Engineer: Which surface does this nanobody cover on its target, a GNAT family N-acetyltransferase from Bacillaceae?

The target sequence is: MPNLETERLLIMDFFPEYAAAAAEGIEQLKKVFPYDVSDQWPNLDFAEILSFIADSLAKKPKDSKWTGLIIHKNDRILIGEIGCKGGPNEEGIVDIGYGIVPDYRGKGYATEATQEIVSWLFSQSLANMVTADCRHDNIGSQMVLEKAGFEKYKQDEELIFWRIRN

The starting nanobody is: EVKLVESGGGLVQPGGSLRLSCAASGSITNFYIMGWYRQTPGKQRDLVADINSDGSTNYGDSVKGRFTISRDNTKNTVYLQMNSLKPEDTAVYYCYGIRWFWKLYWGQGTQVTVSS

Here is the predicted structure of the unmutated complex.
């Protein structure tokens, strides 16, 4: 994601250098990262895949544009991630997800980041449709997707599936 | 409930071939990465291969040129074609998938044994 900016956020690429450092440990990332790093980052689920992301980016560095780091501009600190899961498929469908560290939740940052990414994907003609999913018990994510203009289109026992069309 | 189910493992002679399959069951179908790790006793898991939703692939150095990963999006299935098998390929092969909210899923594993 080429350095996208909102009112309160900067969304920057998860470059291979940063992914490699993060996979080694948060203290290694802090040595090379140009902003502060929240002690609550990475979220547990993202932490579990850091080594996979780092390995993938080492072999395909240009894929860094599909995974963004969310920086709080005023606090100058990394507070989360938002990604396009490797970019659009052949039908122009992009699947997205995000995470915000606990101390920054409930302040509209996830909605703000999601709206910016969707706007970028559509304005650049990178996607015809954006999709996401969240658990039935994850009310915060449901509110984020609703506020960002997504509509539910299917569900199963675990997940609700959301879409927004250009 | 998300389940990754591996199949195709077994015993094969050196130089032989096997094809592993991994199917995602349930209504969850949109993994952005699916792939395989392998593990021998007492060692950390090694990347074998993975494939992104856009079809791009990534291979471990020890299997490059011998193994081919592919994906059938209509069946929510990933395949690993393993050719020119060597005794050092003996391991438990684990299917994995990564979905949104950065959720990592593992299969139960399937044994591949390369031995005369």
């Amino acid at each position: 994601m080429p350095n996208l900016e909102t009112e309160r956020l900067l969304i920057m690429d998860f470059f291979p250098e940063y992914a490699a450092a993060a996979a080694e440990g948060i203290e290694q990332l802090k040595k090379v990262f140009p902003y502060d790093v929240s002690d609550q980052w990475p979220n547990l689920d993202f932490a579990e895949i850091l080594s996979f992301i780092a390995d993938s980016l080492a072999k395909k560095p240009k894929d860094s544009k599909w995974t963004g780091l969310i920086i709080h501009k005023n606090d100058r600190i990394l507070i989360g991630e938002i990604g396009c899961k490797g970019g659009p498929n052949e039908e122009g469908i992009v699947d997205i997800g995000y995470g915000i560290v606990p101390d920054y939740r409930g302040k509209g940052y996830a909605t703000e980041a999601t709206q910016e990414i969707v706007s970028w994907l559509f304005s650049q003609s990178l996607a015809n449709m954006v999709t996401a999913d969240c658990r039935h018990d994850n009310i915060g994510s449901q509110m984020v997707l609703e506020k960002a203009g997504f509509e539910k289109y299917k569900q199963d026992e675990e997940l609700i599936f959301w879409r927004i069309r250009n | 409930e998300v389940k990754l189910v591996e199949s195709g493992g077994g015993l094969v002679q050196p130089g032989g071939s096997l094809r592993l399959s991994c199917a995602a069951s349930g209504s969850i179908t949109n993994f952005y990465i699916m792939g395989w790790y392998r593990q021998t006793p007492g060692k950390q898991r090694d990347l074998v291969a993975d494939i992104n939703s856009d079809g791009s692939t990534n291979y471990g150095d020890s299997v490059k040129g011998r193994f081919t990963i592919s994906r059938d999006n209509t069946k929510n299935t990933v395949y690993l074609q393993m050719n020119s098998l060597k005794p050092e390929d003996t391991a438990v092969y684990y299917c994995y998938g990564i979905r949104w909210f950065w959720k990592l899923y593992w299969g139960q594993g399937t044994q591949v044994t390369v031995s005369s």

Analyst: The site spans a helical stretch, neighbouring strands and their loops, mixing hydrophobic and charged side chains. Every structure and binding effect here is inferred by computation, not measured. Numbering is sequential along each chain.

Engineer: What does p.Phe101Arg do in the binder's CDR3 loop?

Analyst: The starting design has no reliable pose, so Phe101 has no known partners. Computed binding stays about level. Trading the ring for a positive charge leaves the placement uncertain, and the change is not kept.

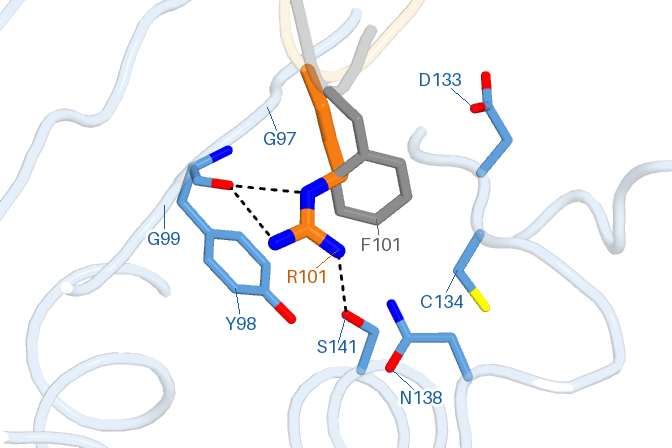
The p.Phe101Arg site near target Tyr98, Asp133 and Asn138, with the old side chain gray, the new one orange and target residues blue. In every panel, a dashed line is a polar contact in that particular model; the text counts only contacts that most of the models share.

Engineer: And p.Tyr59Leu, in CDR2?

Analyst: Tyr59's contacts are equally unknown. There is no real movement in computed binding. The leucine variant also lacks a settled pose, and the starting design remains the current lead.

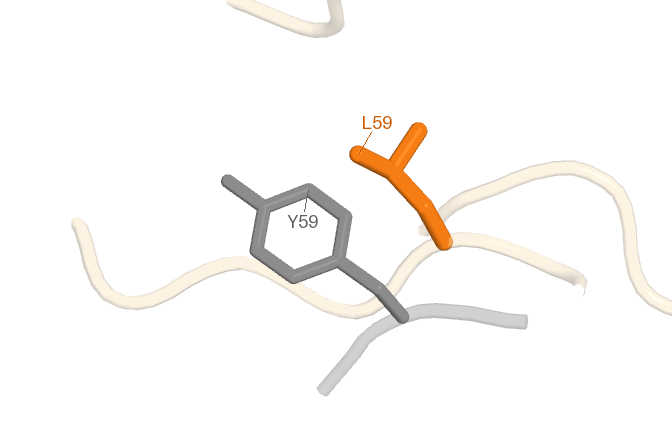
The p.Tyr59Leu site, with no target residue near enough to draw.

Engineer: What about p.Leu104Phe, in CDR3?

Analyst: Leu104 cannot be placed against the target either. Computed binding goes down. With no trustworthy pose for the bulkier phenylalanine, contacts cannot explain why.

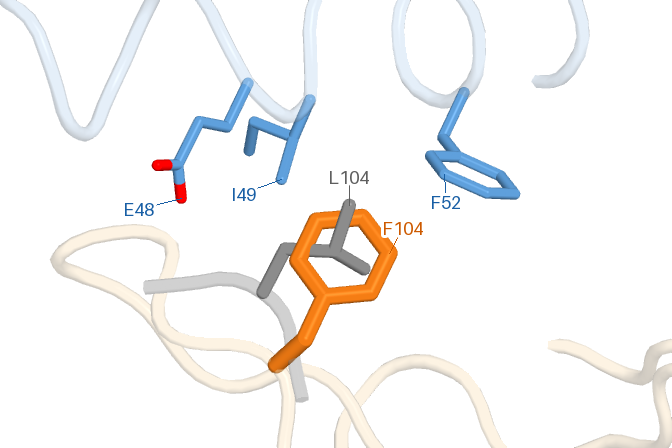
The p.Leu104Phe site with target Glu48, Ile49 and Phe52.

Engineer: How does p.Ile33Leu + p.Trp102Lys fare?

Analyst: These sit in CDR1 and CDR3 respectively, neither with assignable contacts. Computed binding goes up sharply, making this the current lead. A credible pose emerges: Leu33 rests against target Phe52, while Lys102 forms salt bridges with target Asp95 and Asp133, hydrogen-bonds to the backbone of target Ile96 and lies against target Gly97. An amine plausibly suits this acidic spot better than a bulky indole, though the variant does not separate the two changes.

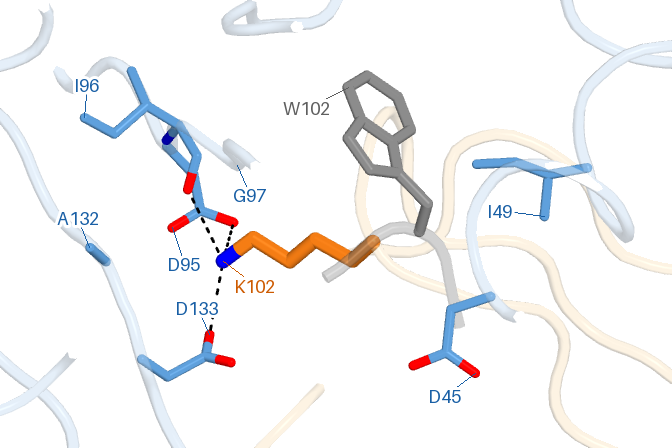
The p.Trp102Lys site with target Asp95, Ile96, Gly97 and Asp133.

Engineer: What happens with p.Ile28Tyr, in CDR1?

Analyst: Ile28 leans on target Leu159. Computed binding is essentially unchanged, so isoleucine stays. Tyrosine finds no lasting partner. Binder Trp100 gains contact with target Phe52, but it and binder Tyr32 each lose a hydrogen bond, so the effects may offset each other.

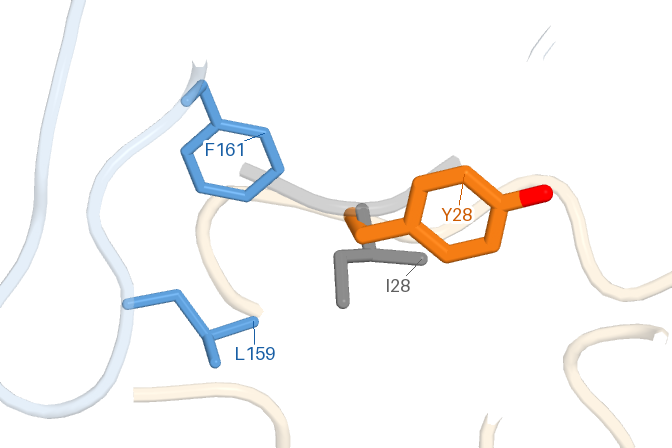
The p.Ile28Tyr site with target Leu159 and Phe161.

Engineer: And p.Arg99Asn + p.Leu104Val, both in CDR3?

Analyst: Arg99 forms salt bridges with target Asp95 and Asp133, while Leu104 only grazes target Glu48 and Ile49. Computed binding goes down steeply, and the pose becomes uncertain. Losing a positive charge beside the aspartates is the likelier cause, but neither change is tried alone.

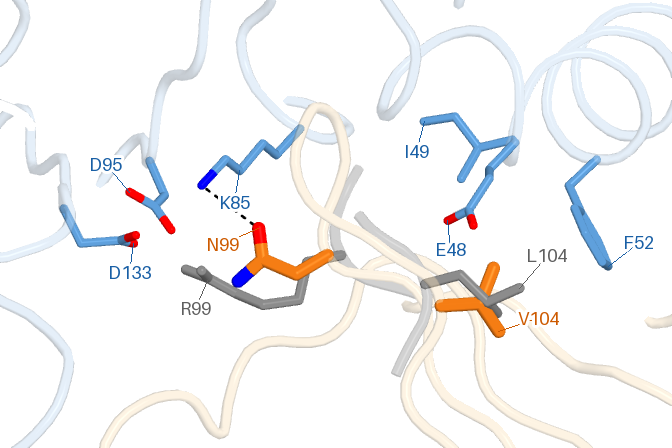
The p.Arg99Asn + p.Leu104Val sites with target Glu48, Ile49, Asp95 and Asp133.

Engineer: What about p.Trp100Gln + p.Phe101Ala, in the same loop?

Analyst: Trp100 lies against target Ile53, Ser56, Thr67, Cys84 and Lys85, hydrogen-bonding to that cysteine's backbone. Phe101 nestles among target Phe46, Ile53, Thr67, Glu81, Ile82, Gly83 and Gly97. With both replaced, computed binding goes down. In a shifted pose, Gln100 hydrogen-bonds to target Lys85's backbone and touches target Asp95, Ala101 hardly reaches the surface, and binder Lys102 loses its bonds to target Asp95 and Ile96. The smaller side chains probably cannot fill the space the rings leave.

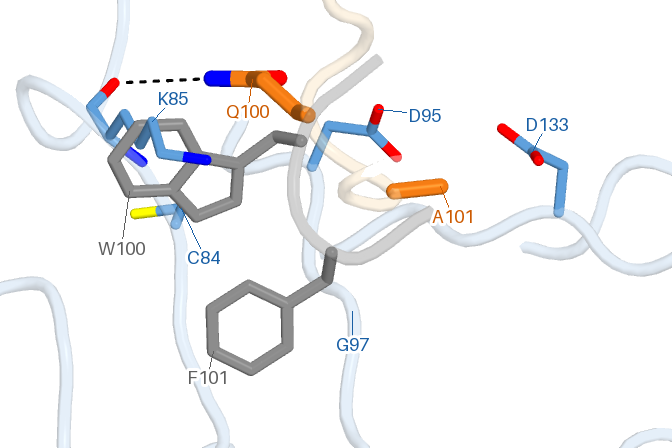
The p.Trp100Gln + p.Phe101Ala sites with target Cys84, Lys85 and Asp95, the old binder overlaid on the new pose.

Engineer: How does p.Ser27Gln + p.Arg99Thr compare?

Analyst: Ser27, in CDR1, hydrogen-bonds to target Asp156, touches target Phe161 and bonds through its backbone to target Lys154. Arg99 pairs with target Asp95 and Asp133. Computed binding goes far down, leaving no dependable pose. Removing arginine's charge is again a suspect, although the longer glutamine could also fit poorly.

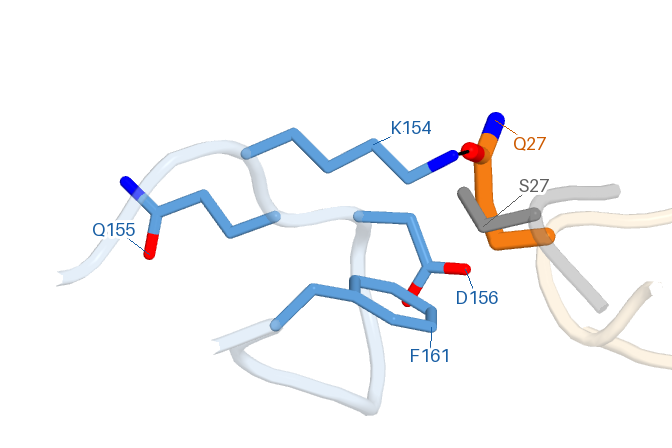
The p.Ser27Gln site with target Lys154, Asp156 and Phe161.

Engineer: What does p.Phe101Arg do on the current lead?

Analyst: Here the ring occupies the pocket by target Phe46 and Ile53. Computed binding goes down heavily, and the binder can no longer be placed reliably. Burying a charge in that largely nonpolar pocket is probably costly. The same change may be neutral in the starting design because there is no settled interface to lose.

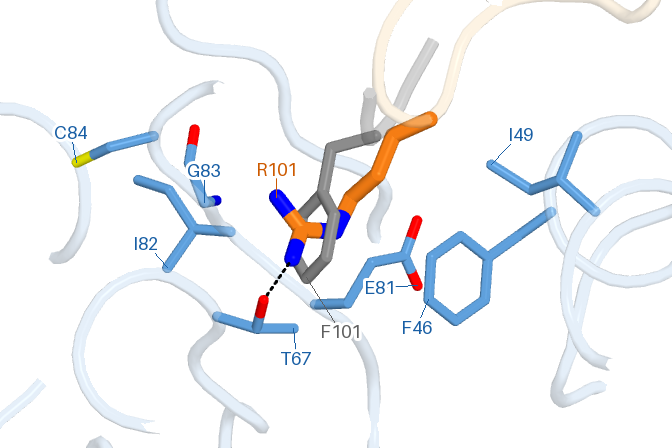
The p.Phe101Arg site with target Phe46, Ile49, Thr67 and Ile82.

Engineer: And p.Asp54Trp, in CDR2?

Analyst: Asp54 makes a salt bridge with target Lys60. The variant sends computed binding far down, with no clear pose. Tryptophan removes the charge pairing and adds bulk, and either could be responsible.

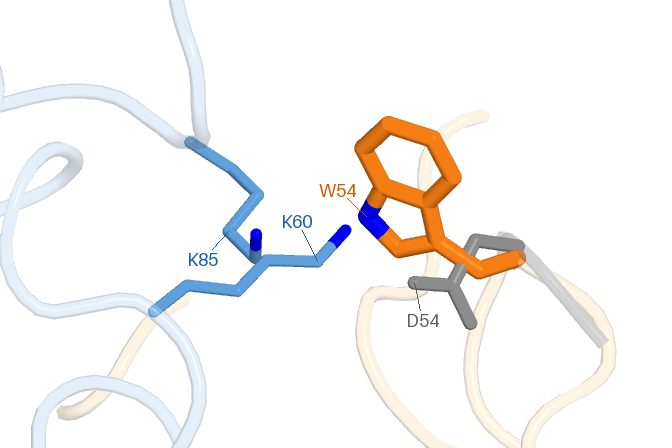
The p.Asp54Trp site with target Lys60 and Lys85, the variant overlaid on the earlier pose.

Engineer: What comes of p.Ser27Leu + p.Phe101Lys?

Analyst: Ser27 meets target Lys154, Asp156 and Phe161, and Phe101 fills its pocket. Computed binding goes down by a wide margin, and new contacts cannot be assigned. This fits a pocket that disfavors positive charge, though losing serine's hydroxyl may contribute.

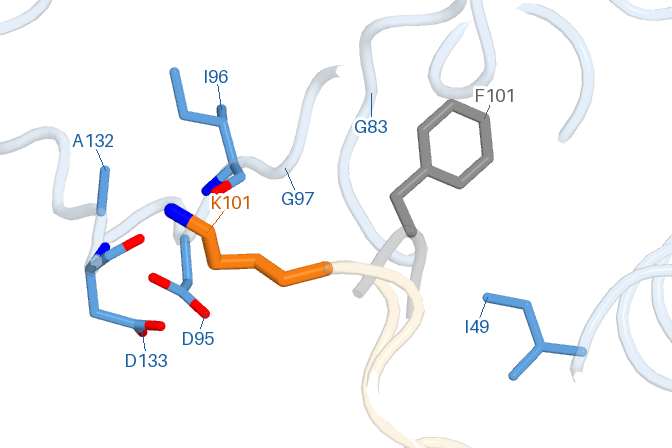
The p.Phe101Lys site with target Ile49, Asp95 and Asp133, the variant overlaid on the earlier pose.

Engineer: What about p.Ser56Asp, in CDR2?

Analyst: The binder's Ser56 has no persistent contact with the target. Computed binding goes up greatly, and this becomes the current lead. Aspartate has no steady partner either, so contacts do not explain the gain. Longer-range attraction or an effect on loop shape is possible.

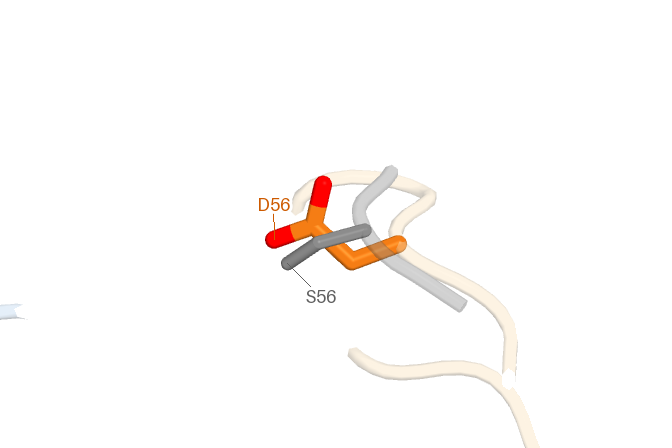
The p.Ser56Asp site, with no target residue near enough to draw.

Engineer: How does p.Lys102Met fare?

Analyst: Lys102 engages target Asp95, Asp133, Gly97 and the Ile96 backbone. Computed binding goes down sharply. Methionine only brushes target Asp45, Ile49 and Asp133, the pose moves, and binder Val2, Ser27 and Asn30 lose hydrogen bonds. Since methionine is similarly long and flexible, the charged amine is probably what matters.

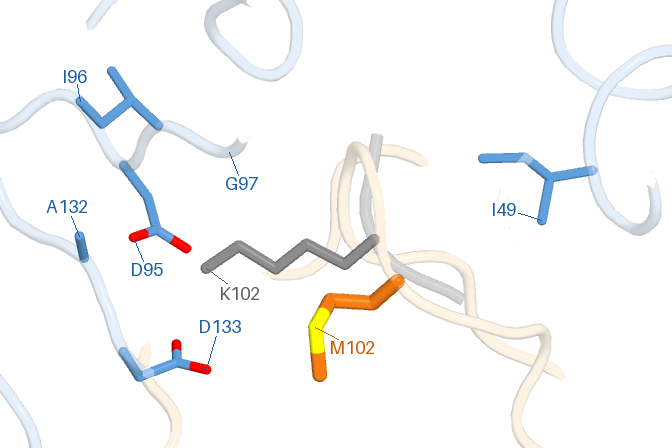
The p.Lys102Met site with target Ile49, Asp95 and Asp133.

Engineer: And p.Asn52Asp, in CDR2?

Analyst: Asn52 holds no steady target contact. Computed binding holds about even, so asparagine stays. The aspartate does form a salt bridge with target Lys60, but may add little because that lysine already pairs with binder Asp54.

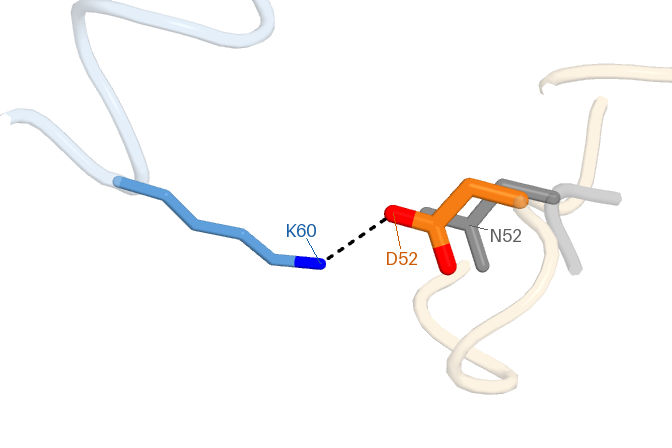
The p.Asn52Asp site with target Lys60.

Engineer: What does p.Tyr96Phe do in CDR3?

Analyst: Tyr96 sits against target Phe52. Computed binding is much the same, and tyrosine is retained. Phenylalanine keeps that contact, suggesting the hydroxyl is dispensable.

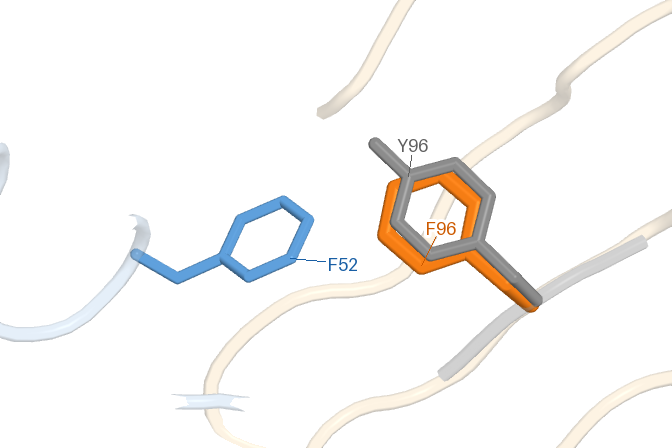
The p.Tyr96Phe site with target Phe52.

Engineer: What about p.Lys102Arg?

Analyst: Lys102 bridges target Asp95 and Asp133, bonds to target Ile96 and rests on target Gly97. With arginine, computed binding goes down. The salt bridges and backbone hydrogen bond survive, but the glycine contact disappears, and binder Trp100 loses target Thr67. The broader guanidinium group seems to supply the charge while fitting less well.

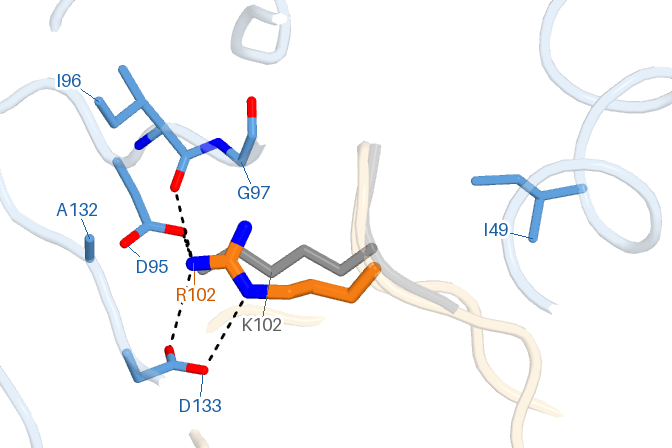
The p.Lys102Arg site with target Asp95, Ile96, Gly97 and Asp133.

Engineer: And p.Ser53Asp, in CDR2?

Analyst: Ser53 has no regular partner on the target. Computed binding goes up, and the variant becomes the current lead. Asp53 makes no lasting contact, and binder Ile28 loses its touch on target Phe161, so the contacts leave this gain unexplained.

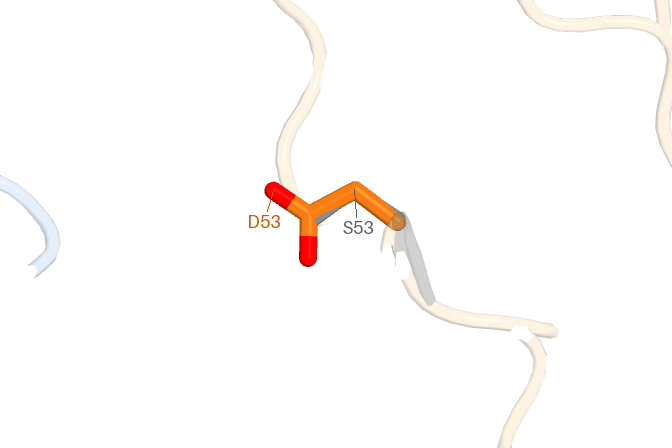
The p.Ser53Asp site, with no target residue near enough to draw.

Engineer: How does p.Leu33Phe + p.Asp54Ser compare?

Analyst: Leu33 touches target Phe52, and Asp54 pairs with target Lys60. Computed binding goes down a long way. Phe33 still meets target Phe52 and binder Ile28 regains target Phe161, but Ser54 has no partner. The lost salt bridge is a plausible cause, consistent with p.Asp54Trp, although crowding by the new ring cannot be excluded.

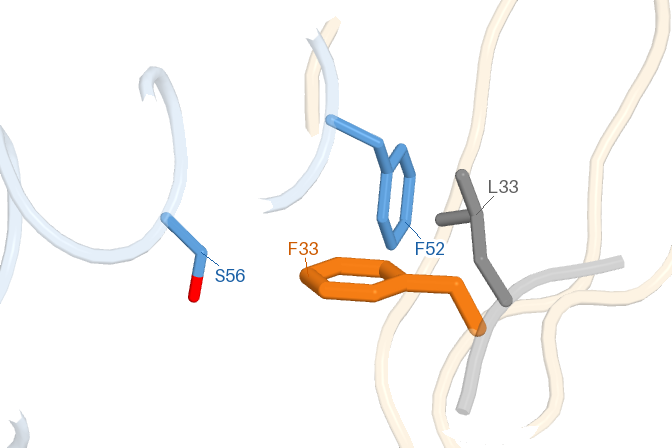
The p.Leu33Phe site with target Phe52 and Ser56.

Engineer: Which design is best overall?

Analyst: The one carrying p.Ile33Leu + p.Ser53Asp + p.Ser56Asp + p.Trp102Lys. Its computed binding is far above that of the start, and its interface is predicted with confidence.

Its sequence is: EVKLVESGGGLVQPGGSLRLSCAASGSITNFYLMGWYRQTPGKQRDLVADINDDGDTNYGDSVKGRFTISRDNTKNTVYLQMNSLKPEDTAVYYCYGIRWFKKLYWGQGTQVTVSS

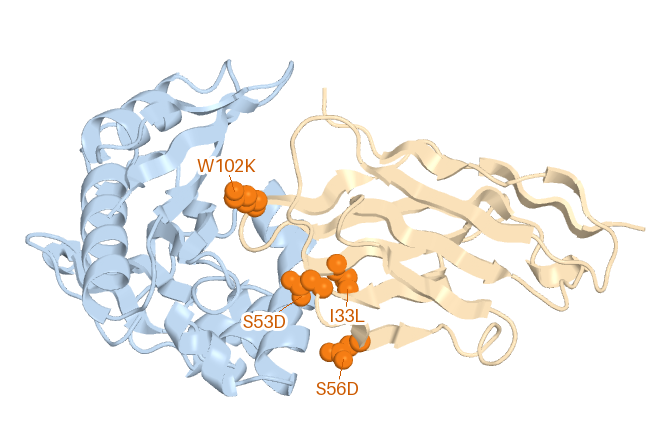
The whole final complex, with the target pale blue, the binder pale orange and side chains that differ from the start as orange spheres.

Engineer: So what does this target want from a binder?

Analyst: The predictions favor a CDR3 that combines positive charge with aromatic bulk. Binder Arg99 and Lys102 meet target Asp95 and Asp133, with lysine preferred at 102 over arginine and especially methionine. Between them, Trp100 covers target Ile53, Thr67 and Cys84, and Phe101 fills the pocket lined by target Phe14, Phe46 and Ile53. Support for Arg99 and Trp100 comes only from their contacts and paired changes.

Around that core, the modelled interface places binder Leu33, Tyr96, Ile98 and Leu104 against target Phe52, with phenylalanine also tolerated at 96. In CDR2, the predictions favor aspartate at 54, facing target Lys60, and at 53 and 56, where no direct contact accounts for the benefit. They disfavor a positive charge at binder position 101, shrinking the rings at 100 and 101 together, and variants that remove the charge at 54, 99 or 102.